# Designing an antibody Fv against a helix-turn-helix protein

The target was a Cro/C1-type helix-turn-helix DNA-binding protein from Flavobacteriales.

Target sequence: MSVFGFESEFFIRISNLFVSMTEANRKIVEFIRDEWVVPLNNNSKFAVDHNIDEKTVRRIRDDETYQIALLTIMRICHGKNITLANFFKMVGI

Starting heavy (HC) and light (LC) chains, each numbered sequentially: VH: QVQLQQSAAELARPGASVKMSCKASGYTFTNYLMHWIKQRPGQGLEWIGYIDPETGNTEYNQKFRDKTTLTADKSSSTAYMQLSSLTSEDSAVYYCARSFKNLPYINYWGQGTLVTVSA VL: QAVVTQESALTTSPGETVTLTCRSSTGAVTTDNDANWVQEKPDHLFTGLIGGTNYRMPGVPARFSGSLIGDKAALTITGAQTEDEAIYFCALWYSNQLVFGGGTKLTVL

In silico complex, binder last:
């Protein structure tokens, strides 16, 4: 089985890591949407309470492909007065 | 909004089996654990166990391990509990309830399914 | 198995602060027990209020708070209202097992 070299196996491993990181990010966005954004049902208030743009809140709510930045996660956690470590435990990652 | 809709009441005879359902909506079903809880008339609550719908992994209260089977169907966002070898002690209201995966905070409950076991 | 104990009944009045407690037979309740508080209203209507000792669920009124007081978990209602009349259950985690208390009937007169 020499059609694929060591480089092919390396690319497969890197691709699998990227997919896993993307999936973890989606779980984070879905948690924020399902636990905090949707129950509050006020995008402007959520944005003000967490020092983020209302556009970002709409993406969390409505964009199933949205990937959230670490800084945005940190701002939301700060507004909730929870640690980033506890937040990741809540999400289940 | 988050809803857990449970199946209708069951009337069964001793020795039979029943299977009840809990249909989830308003959230991503596979991101949370689903618990099952028993309440006998005039008594408190007993935890039966949970299932992780993403993996199918379960954890049972040892008292119920030989009595109960928990399953989940990702495509229909539905969790199931089967009770086997029914006795009068199994007459109760059974609830499904959702929790976070790594921090077991139980937040939303179904309306309950009444099981009555009589000869 | 561990036994979780709650007051069987408490009475308060609108506007008063009342505290419900949750004791473990195995010793002091700690954050490792991830205390949960659940409200049962008439016709078996259950609502999760508090998880992880002090995390208030979205939509739960701010008058509800959770804490550890001495060796027990506690649910405090600051400024009780008539609609708070209900049965309140605590539940404690012991590793991978969840144990409910017997419930406290709160009357608001």
């Amino acid at each position: 089985m020499s059609v694929f070299g060591f480089e092919s196996e390396f690319f497969i491993r890197i691709s699998n890591l990227f997919v896993s990181m993307t999936e973890a990010n989606r779980k984070i966005v879905e948690f924020i949407r399902d636990e905090w954004v949707v129950p509050l049902n006020n995008n402007s208030k959520f944005a003000v309470d967490h020092n983020i743009d209302e556009k970002t809140v709409r993406r969390i709510r409505d964009d199933e492909t949205y990937q959230i930045a670490l800084l945005t996660i940190m701002r939301i956690c700060h507004g909730k007065n929870i640690t980033l470590a506890n937040f990741f435990k809540m999400v289940g990652i | 909004q988050v809803q857990l809709q449970q199946s209708a009441a069951e009337l069964a005879r001793p020795g039979a089996s029943v299977k009840m359902s809990c249909k989830a909506s308003g959230y991503t079903f596979t991101n949370y654990l689903m618990h099952w809880i028993k309440q006998r008339p005039g008594q408190g609550l007993e935890w039966i166990g949970y299932i992780d719908p993403e993996t199918g992994n379960t954890e049972y209260n040892q008292k119920f391990r030989d009595k109960t089977t928990l399953t989940a169907d990702k495509s229909s966002s539905t969790a199931y509990m089967q009770l086997s070898s029914l006795t009068s002690e199994d007459s109760a209201v059974y609830y499904c309830a959702r929790s976070f995966k790594n921090l077991p905070y139980i937040n939303y409950w179904g309306q309950g399914t009444l099981v009555t076991v009589s000869a | 198995q561990a036994v979780v104990t709650q007051e069987s009944a408490l009475t308060t009045s609108p506007g008063e602060t009342v505290t419900l407690t949750c004791r473990s037979s195995t010793g002091a309740v700690t954050t490792d027990n991830d205390a949960n508080w659940v409200q049962e209203k008439p016709d078996h209507l259950f609502t999760g209020l508090i998880g992880g000792t002090n995390y208030r669920m979205p939509g739960v009124p701010a008058r509800f708070s959770g804490s550890l007081i001495g060796d027990k978990a506690a649910l405090t209602i600051t400024g009780a209202q008539t609609e708070d009349e209900a049965i309140y259950f605590c539940a404690l985690w012991y590793s991978n097992q969840l144990v409910f208390g017997g419930g406290t009937k709160l009357t608001v007169l």

All structures and binding effects described here came from computational prediction, not laboratory measurement.

## Aromatic side chains and flanking charges

Trial 1 made the change LC Y55L, and binding was predicted to be poorer than with the starting design, the first incumbent. LC Tyr55, in CDR2, had hydrogen-bonded to target Trp36 and rested against target Met90. The variant could not be placed reliably, but leucine lacks both ring and hydroxyl, so greasiness alone was probably insufficient here.

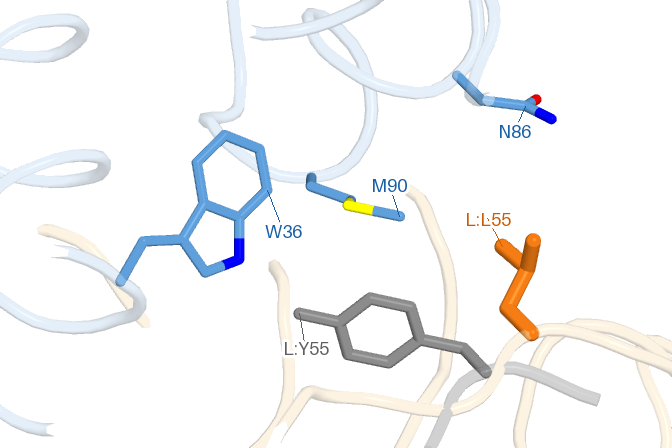
LC Y55L near target Trp36, Asn86 and Met90, with the old side chain gray, the new one orange and target residues blue. Dashes in these pictures mark polar contacts in a single prediction; some don't hold up in repeat predictions, and the text doesn't count them.

In trial 2, HC F100K was a large step backward in predicted binding. HC Phe100, in CDR3, had nestled against target Phe31, Glu35 and Met90. No dependable structure emerged for the variant. Although lysine might pair with glutamate, a charge was probably a poor substitute for a ring between two hydrophobic neighbors.

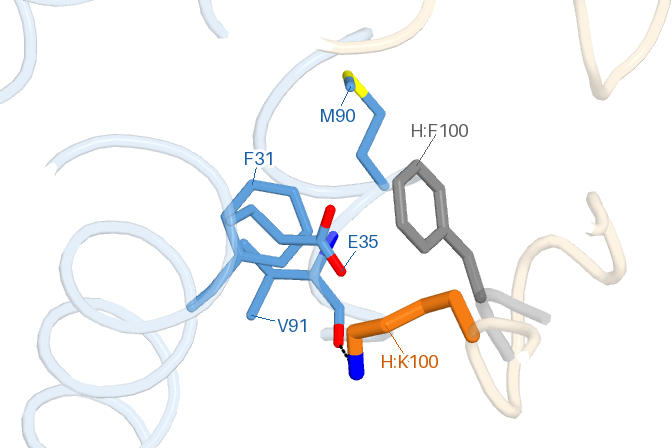
HC F100K near target Phe31, Glu35, Met90 and Val91.

Trial 3 combined HC Y27R and HC N102D, and the complex was predicted to be looser than the incumbent's. HC Tyr27 had lain against target Asp34, and HC Asn102 against target Lys89 and Gly92. Both new charges looked complementary on paper, yet the binding geometry became uncertain, and neither change could be blamed individually.

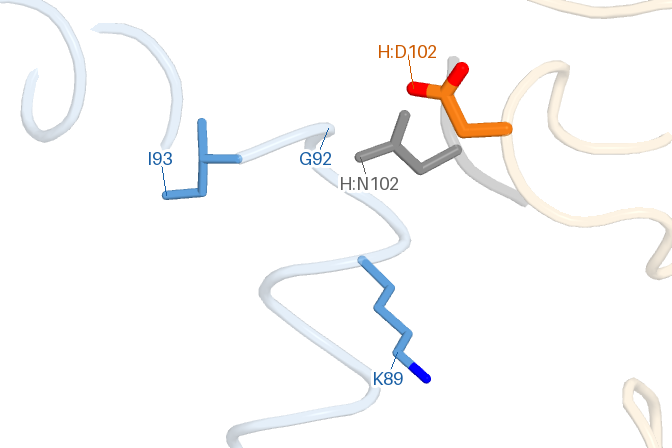
HC N102D near target Lys89, Gly92 and Ile93.

The form bearing HC E54R and LC Y55R, in trial 4, was predicted to grip the target far less tightly. HC Glu54 had formed a salt bridge with target Lys27, which arginine would be expected to repel, while LC Tyr55 again lost its ring. Either could have mattered, and the model offered no trustworthy arrangement to inspect.

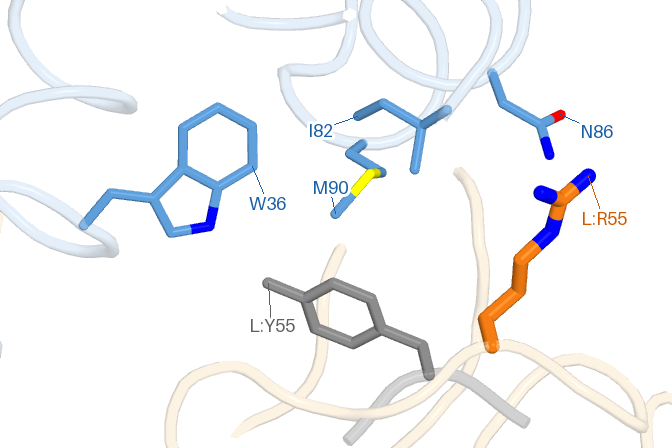
LC Y55R near target Trp36, Ile82, Asn86 and Met90.

## The surface around target Glu35

With HC Y32R, in trial 5, predicted binding improved greatly. HC Tyr32, in CDR1, had touched and hydrogen-bonded to target Glu35. Arginine formed a salt bridge there and also packed against target Phe31, suggesting that both its charge and its reach suited the site. New hydrogen bonds also ran from HC Thr28 to target Glu30, and from HC Asn107 and LC Tyr55 to target Glu35. This variant became the incumbent.

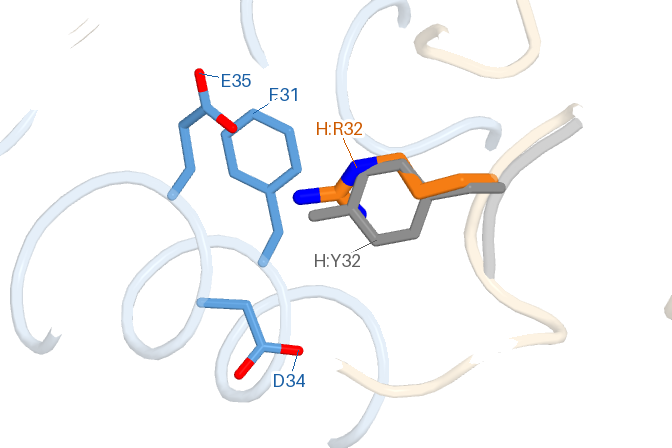
HC Y32R near target Phe31, Asp34 and Glu35.

Trial 6 paired HC N31V with LC Y55F, and predicted affinity fell far below the incumbent's. HC Asn31 had hydrogen-bonded to target Glu30, and LC Tyr55 to target Glu35 and Trp36. Neither new side chain can make such bonds, a plausible cause of the loss, although the variant's placement was unresolved and the changes were not separated.

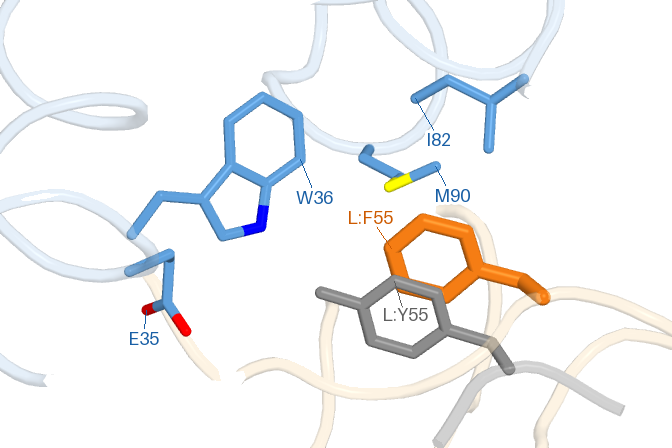
LC Y55F near target Glu35, Trp36, Ile82 and Met90.

When trial 7 introduced HC R98N and LC Y55H, binding was expected to be much poorer. HC Arg98, in CDR3, had supplied another salt bridge to target Glu35. Asparagine is short and neutral, and histidine cannot reach as far as tyrosine. With no credible model of the complex, weakened bonding around that glutamate remained an inference.

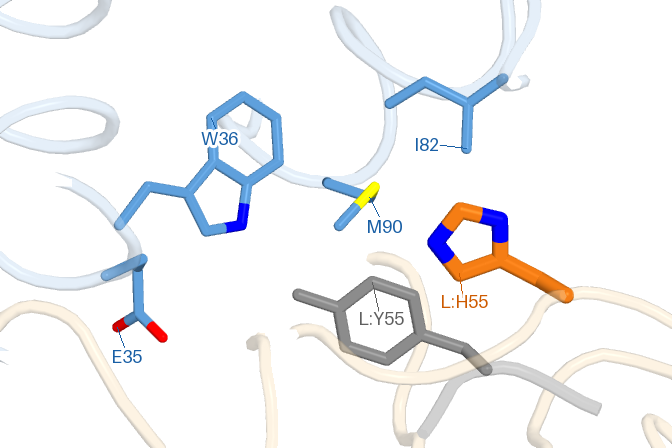
LC Y55H near target Glu35, Trp36, Ile82 and Met90.

Trial 8 tested HC R98Q alone, a step backward in modelled binding. The salt bridge to target Glu35 vanished, and glutamine found no lasting contact. HC Arg32 also left target Phe31, and HC Asn107 lost its bond to target Glu35. HC Arg98 therefore seemed to support its neighbors as well as supply charge.

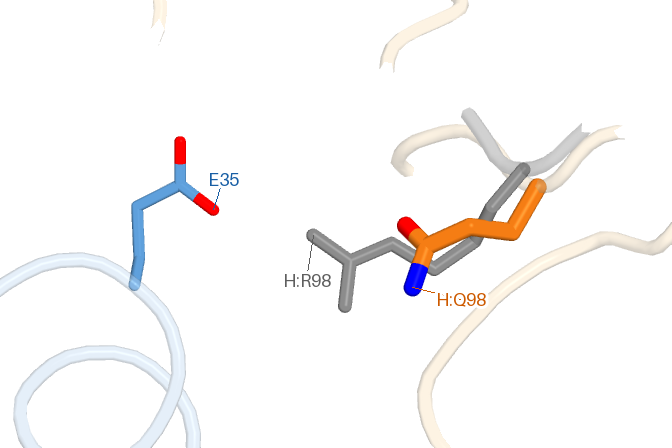
HC R98Q near target Glu35.

The complex with HC R32S and LC P58A, in trial 9, was computed to be looser. Serine kept neither the arginine's salt bridge to target Glu35 nor its packing on target Phe31. LC Pro58 had touched target Glu35 and Pro39, whereas alanine reached only the latter, and LC Tyr55 lost its bond to target Glu35. The result fitted a need for arginine at HC position 32 without isolating it.

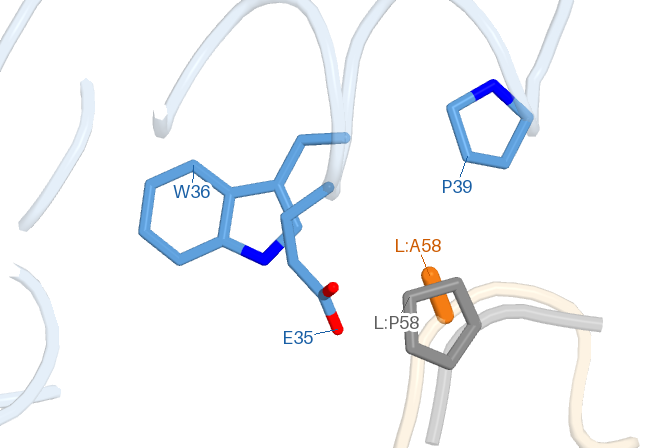
LC P58A near target Glu35, Trp36 and Pro39.

In trial 10, the HC Y27A and HC T28E form was predicted to hold the target much less tightly. HC Tyr27 had leaned on target Asp34. HC Thr28 had hydrogen-bonded to target Glu30 and Arg33 and, through a backbone bond, to target Asp34. The new contacts were uncertain, but removing a ring and placing glutamate near two acidic residues could both have hurt.

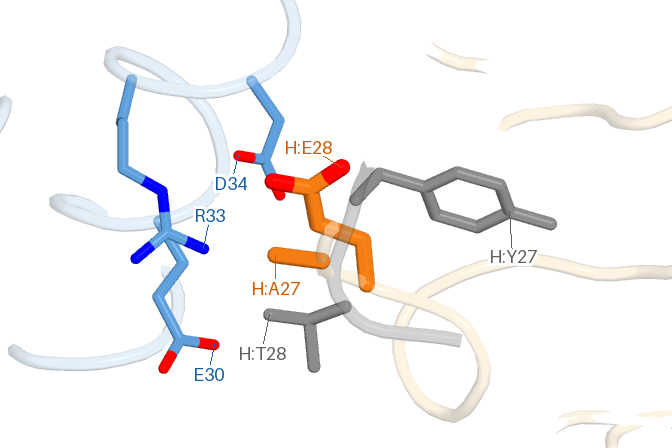
HC T28E and HC Y27A, laid onto the earlier design's pose, near target Glu30, Arg33 and Asp34.

## The target's C-terminal end and the adjoining surface

With HC N102G and LC Q97H, in trial 11, modelled binding improved. HC Asn102 had packed against target Lys89, whereas glycine made a backbone-to-backbone hydrogen bond with it, perhaps because the loop could bend more freely. LC Tyr55 also gained packing on target Ile82. LC position 97 had no persistent target contact before or after, though its contribution could not be excluded. Both changes entered the incumbent.

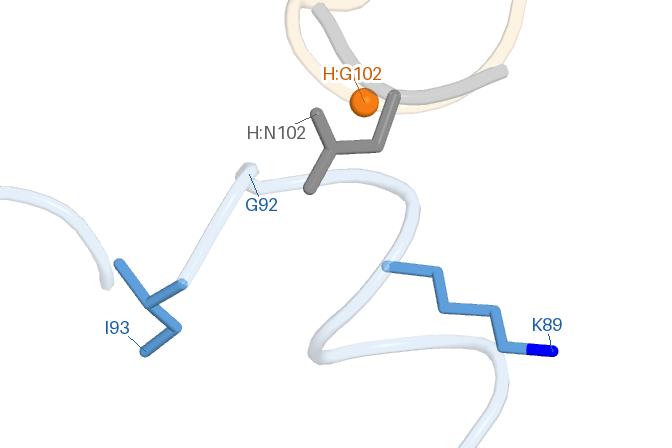
HC N102G near target Lys89, Gly92 and Ile93.

Trial 12 brought together HC L103Y and LC Y55H, and predicted affinity dropped sharply. HC Leu103 had fitted against target Lys89 and Met90, while LC Tyr55 had linked target Glu35, Trp36, Ile82 and Met90. Crowding by the new tyrosine or histidine's shorter reach might have been responsible, but the model settled on no reliable structure.

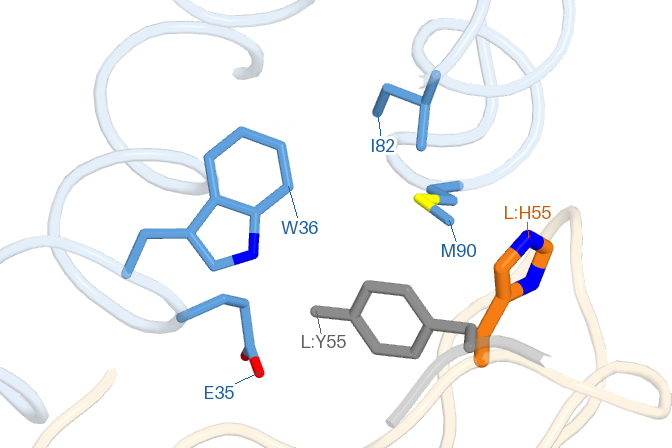
LC Y55H near target Glu35, Trp36, Ile82 and Met90.

When HC K101I was made in trial 13, binding was expected to be poorer. HC Lys101 had touched target Gly92 and sat near the like charge of target Lys27. Isoleucine kept the former contact and removed the apparent repulsion, but LC Tyr55 lost its packing on target Ile82. The branched side chain may have shifted the loop, though the contacts did not establish this.

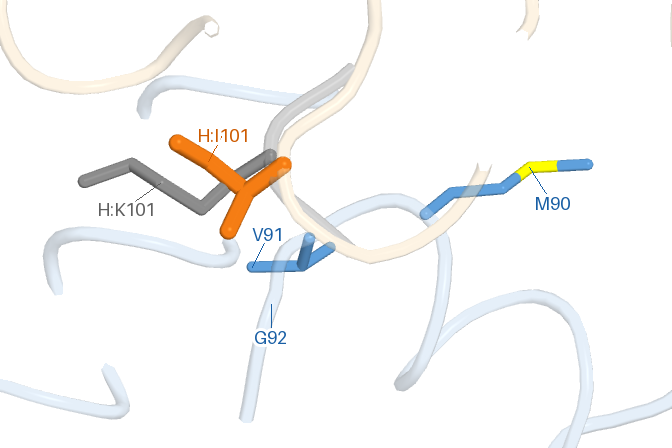
HC K101I near target Met90, Val91 and Gly92.

In trial 14, HC Y27S with HC Y105M was a major setback for predicted binding. HC Tyr27 had covered target Asp34, while HC Tyr105 had only grazed target Asn86 and Met90. The variant's position on the target was unclear. Losing either ring might have cost packing or disturbed a loop's shape.

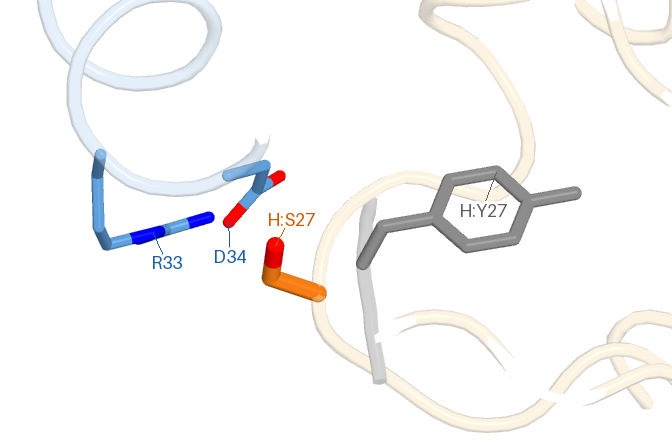
HC Y27S, laid onto the earlier design's pose, near target Arg33 and Asp34.

## The rim of the interface

The complex carrying HC G26D and LC P58V, in trial 15, was predicted to be about as tight as the incumbent's. HC Gly26 had brushed target Asp34, and aspartate made no stable contact. Valine traded the proline's packing on target Glu35 for target Trp36 and Pro39, and HC Lys101 no longer lay near target Lys27. These shifts may have balanced out, and neither change was kept.

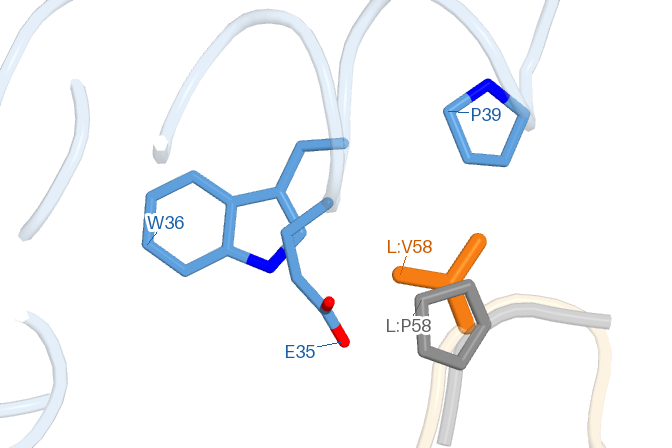
LC P58V near target Glu35, Trp36 and Pro39.

The HC E54Y and HC Y105W form, in trial 16, had a much weaker predicted grip. Tyrosine only skimmed target Lys27, where glutamate had made a salt bridge. Tryptophan packed against target Met90, which HC Tyr105 had scarcely reached, and HC Lys101 was no longer near target Lys27. The lost bridge plausibly outweighed these apparent gains, although the bulkier tryptophan could also have been costly.

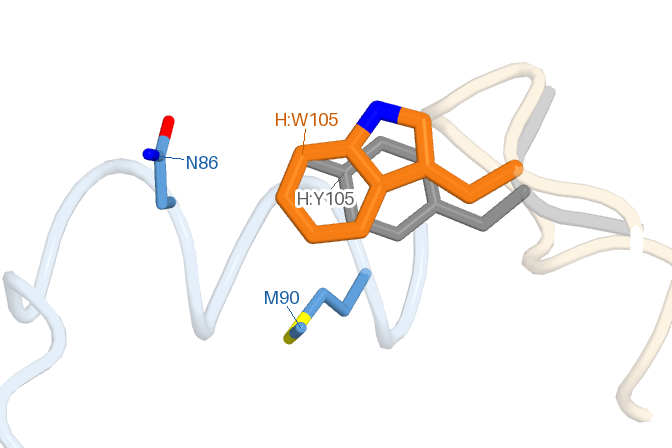
HC Y105W near target Asn86 and Met90.

With HC D52N and LC D34Y, in trial 17, predicted binding improved. Neither HC position 52, in CDR2, nor LC position 34, in CDR1, touched the target consistently before or after, so contacts did not explain the gain. Removing two negative charges may have acted indirectly. Both changes were carried forward.

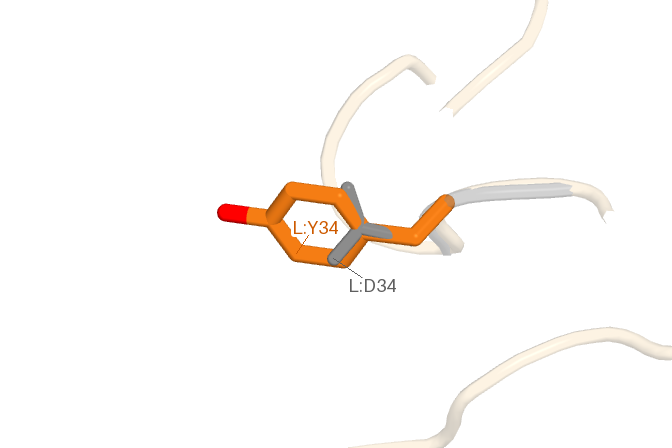
LC D34Y, with no target residue close enough to be drawn.

## What the target wanted from a binder

The best design came from trial 17. It carried HC Y32R, D52N and N102G with LC D34Y and Q97H, and was predicted to bind far better than the start, through a confidently modelled interface.

Final sequences: VH: QVQLQQSAAELARPGASVKMSCKASGYTFTNRLMHWIKQRPGQGLEWIGYINPETGNTEYNQKFRDKTTLTADKSSSTAYMQLSSLTSEDSAVYYCARSFKGLPYINYWGQGTLVTVSA VL: QAVVTQESALTTSPGETVTLTCRSSTGAVTTDNYANWVQEKPDHLFTGLIGGTNYRMPGVPARFSGSLIGDKAALTITGAQTEDEAIYFCALWYSNHLVFGGGTKLTVL

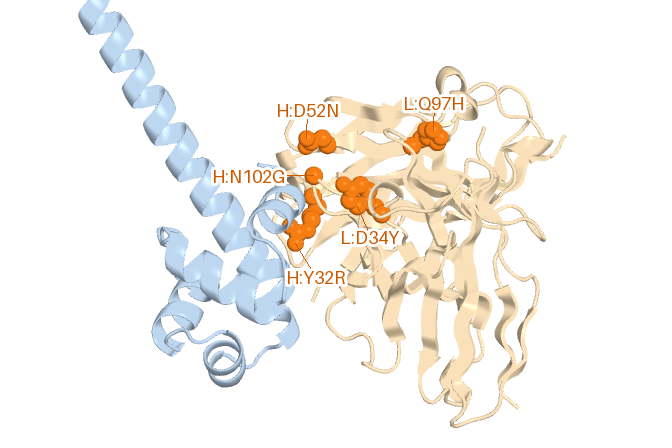
The final complex, with the target pale blue, the binder pale orange and side chains that differ from the start as orange spheres.

The predictions favored surrounding target Glu35 with long, positive side chains, HC Arg32 and Arg98, supported by hydrogen bonds from HC Asn107 and LC Tyr55. Beside it, the hydrophobic patch of target Phe31 and Met90 suited an aromatic HC Phe100, with HC Leu103 and Tyr105 also covering the methionine. LC position 55 was best served by tyrosine, whose ring and hydroxyl together also engaged target Trp36, Ile82 and Met90.

On evidence from paired changes only, the predictions also favored keeping HC Tyr27 against target Asp34, small polar HC Thr28 and Asn31 along target Glu30, Arg33 and Asp34, and acidic HC Glu54 opposite target Lys27. Glycine at HC position 102 and neutral residues at HC 52 and LC 34 accompanied gains, though the glycine's backbone bond was not seen in the final model.

The predictions argued against putting charge into the hydrophobic patch, neutralizing the arginines at target Glu35 or replacing LC Tyr55. They also cautioned against judging by charge alone, since swapping HC Lys101 for isoleucine removed an apparent repulsion yet weakened predicted binding.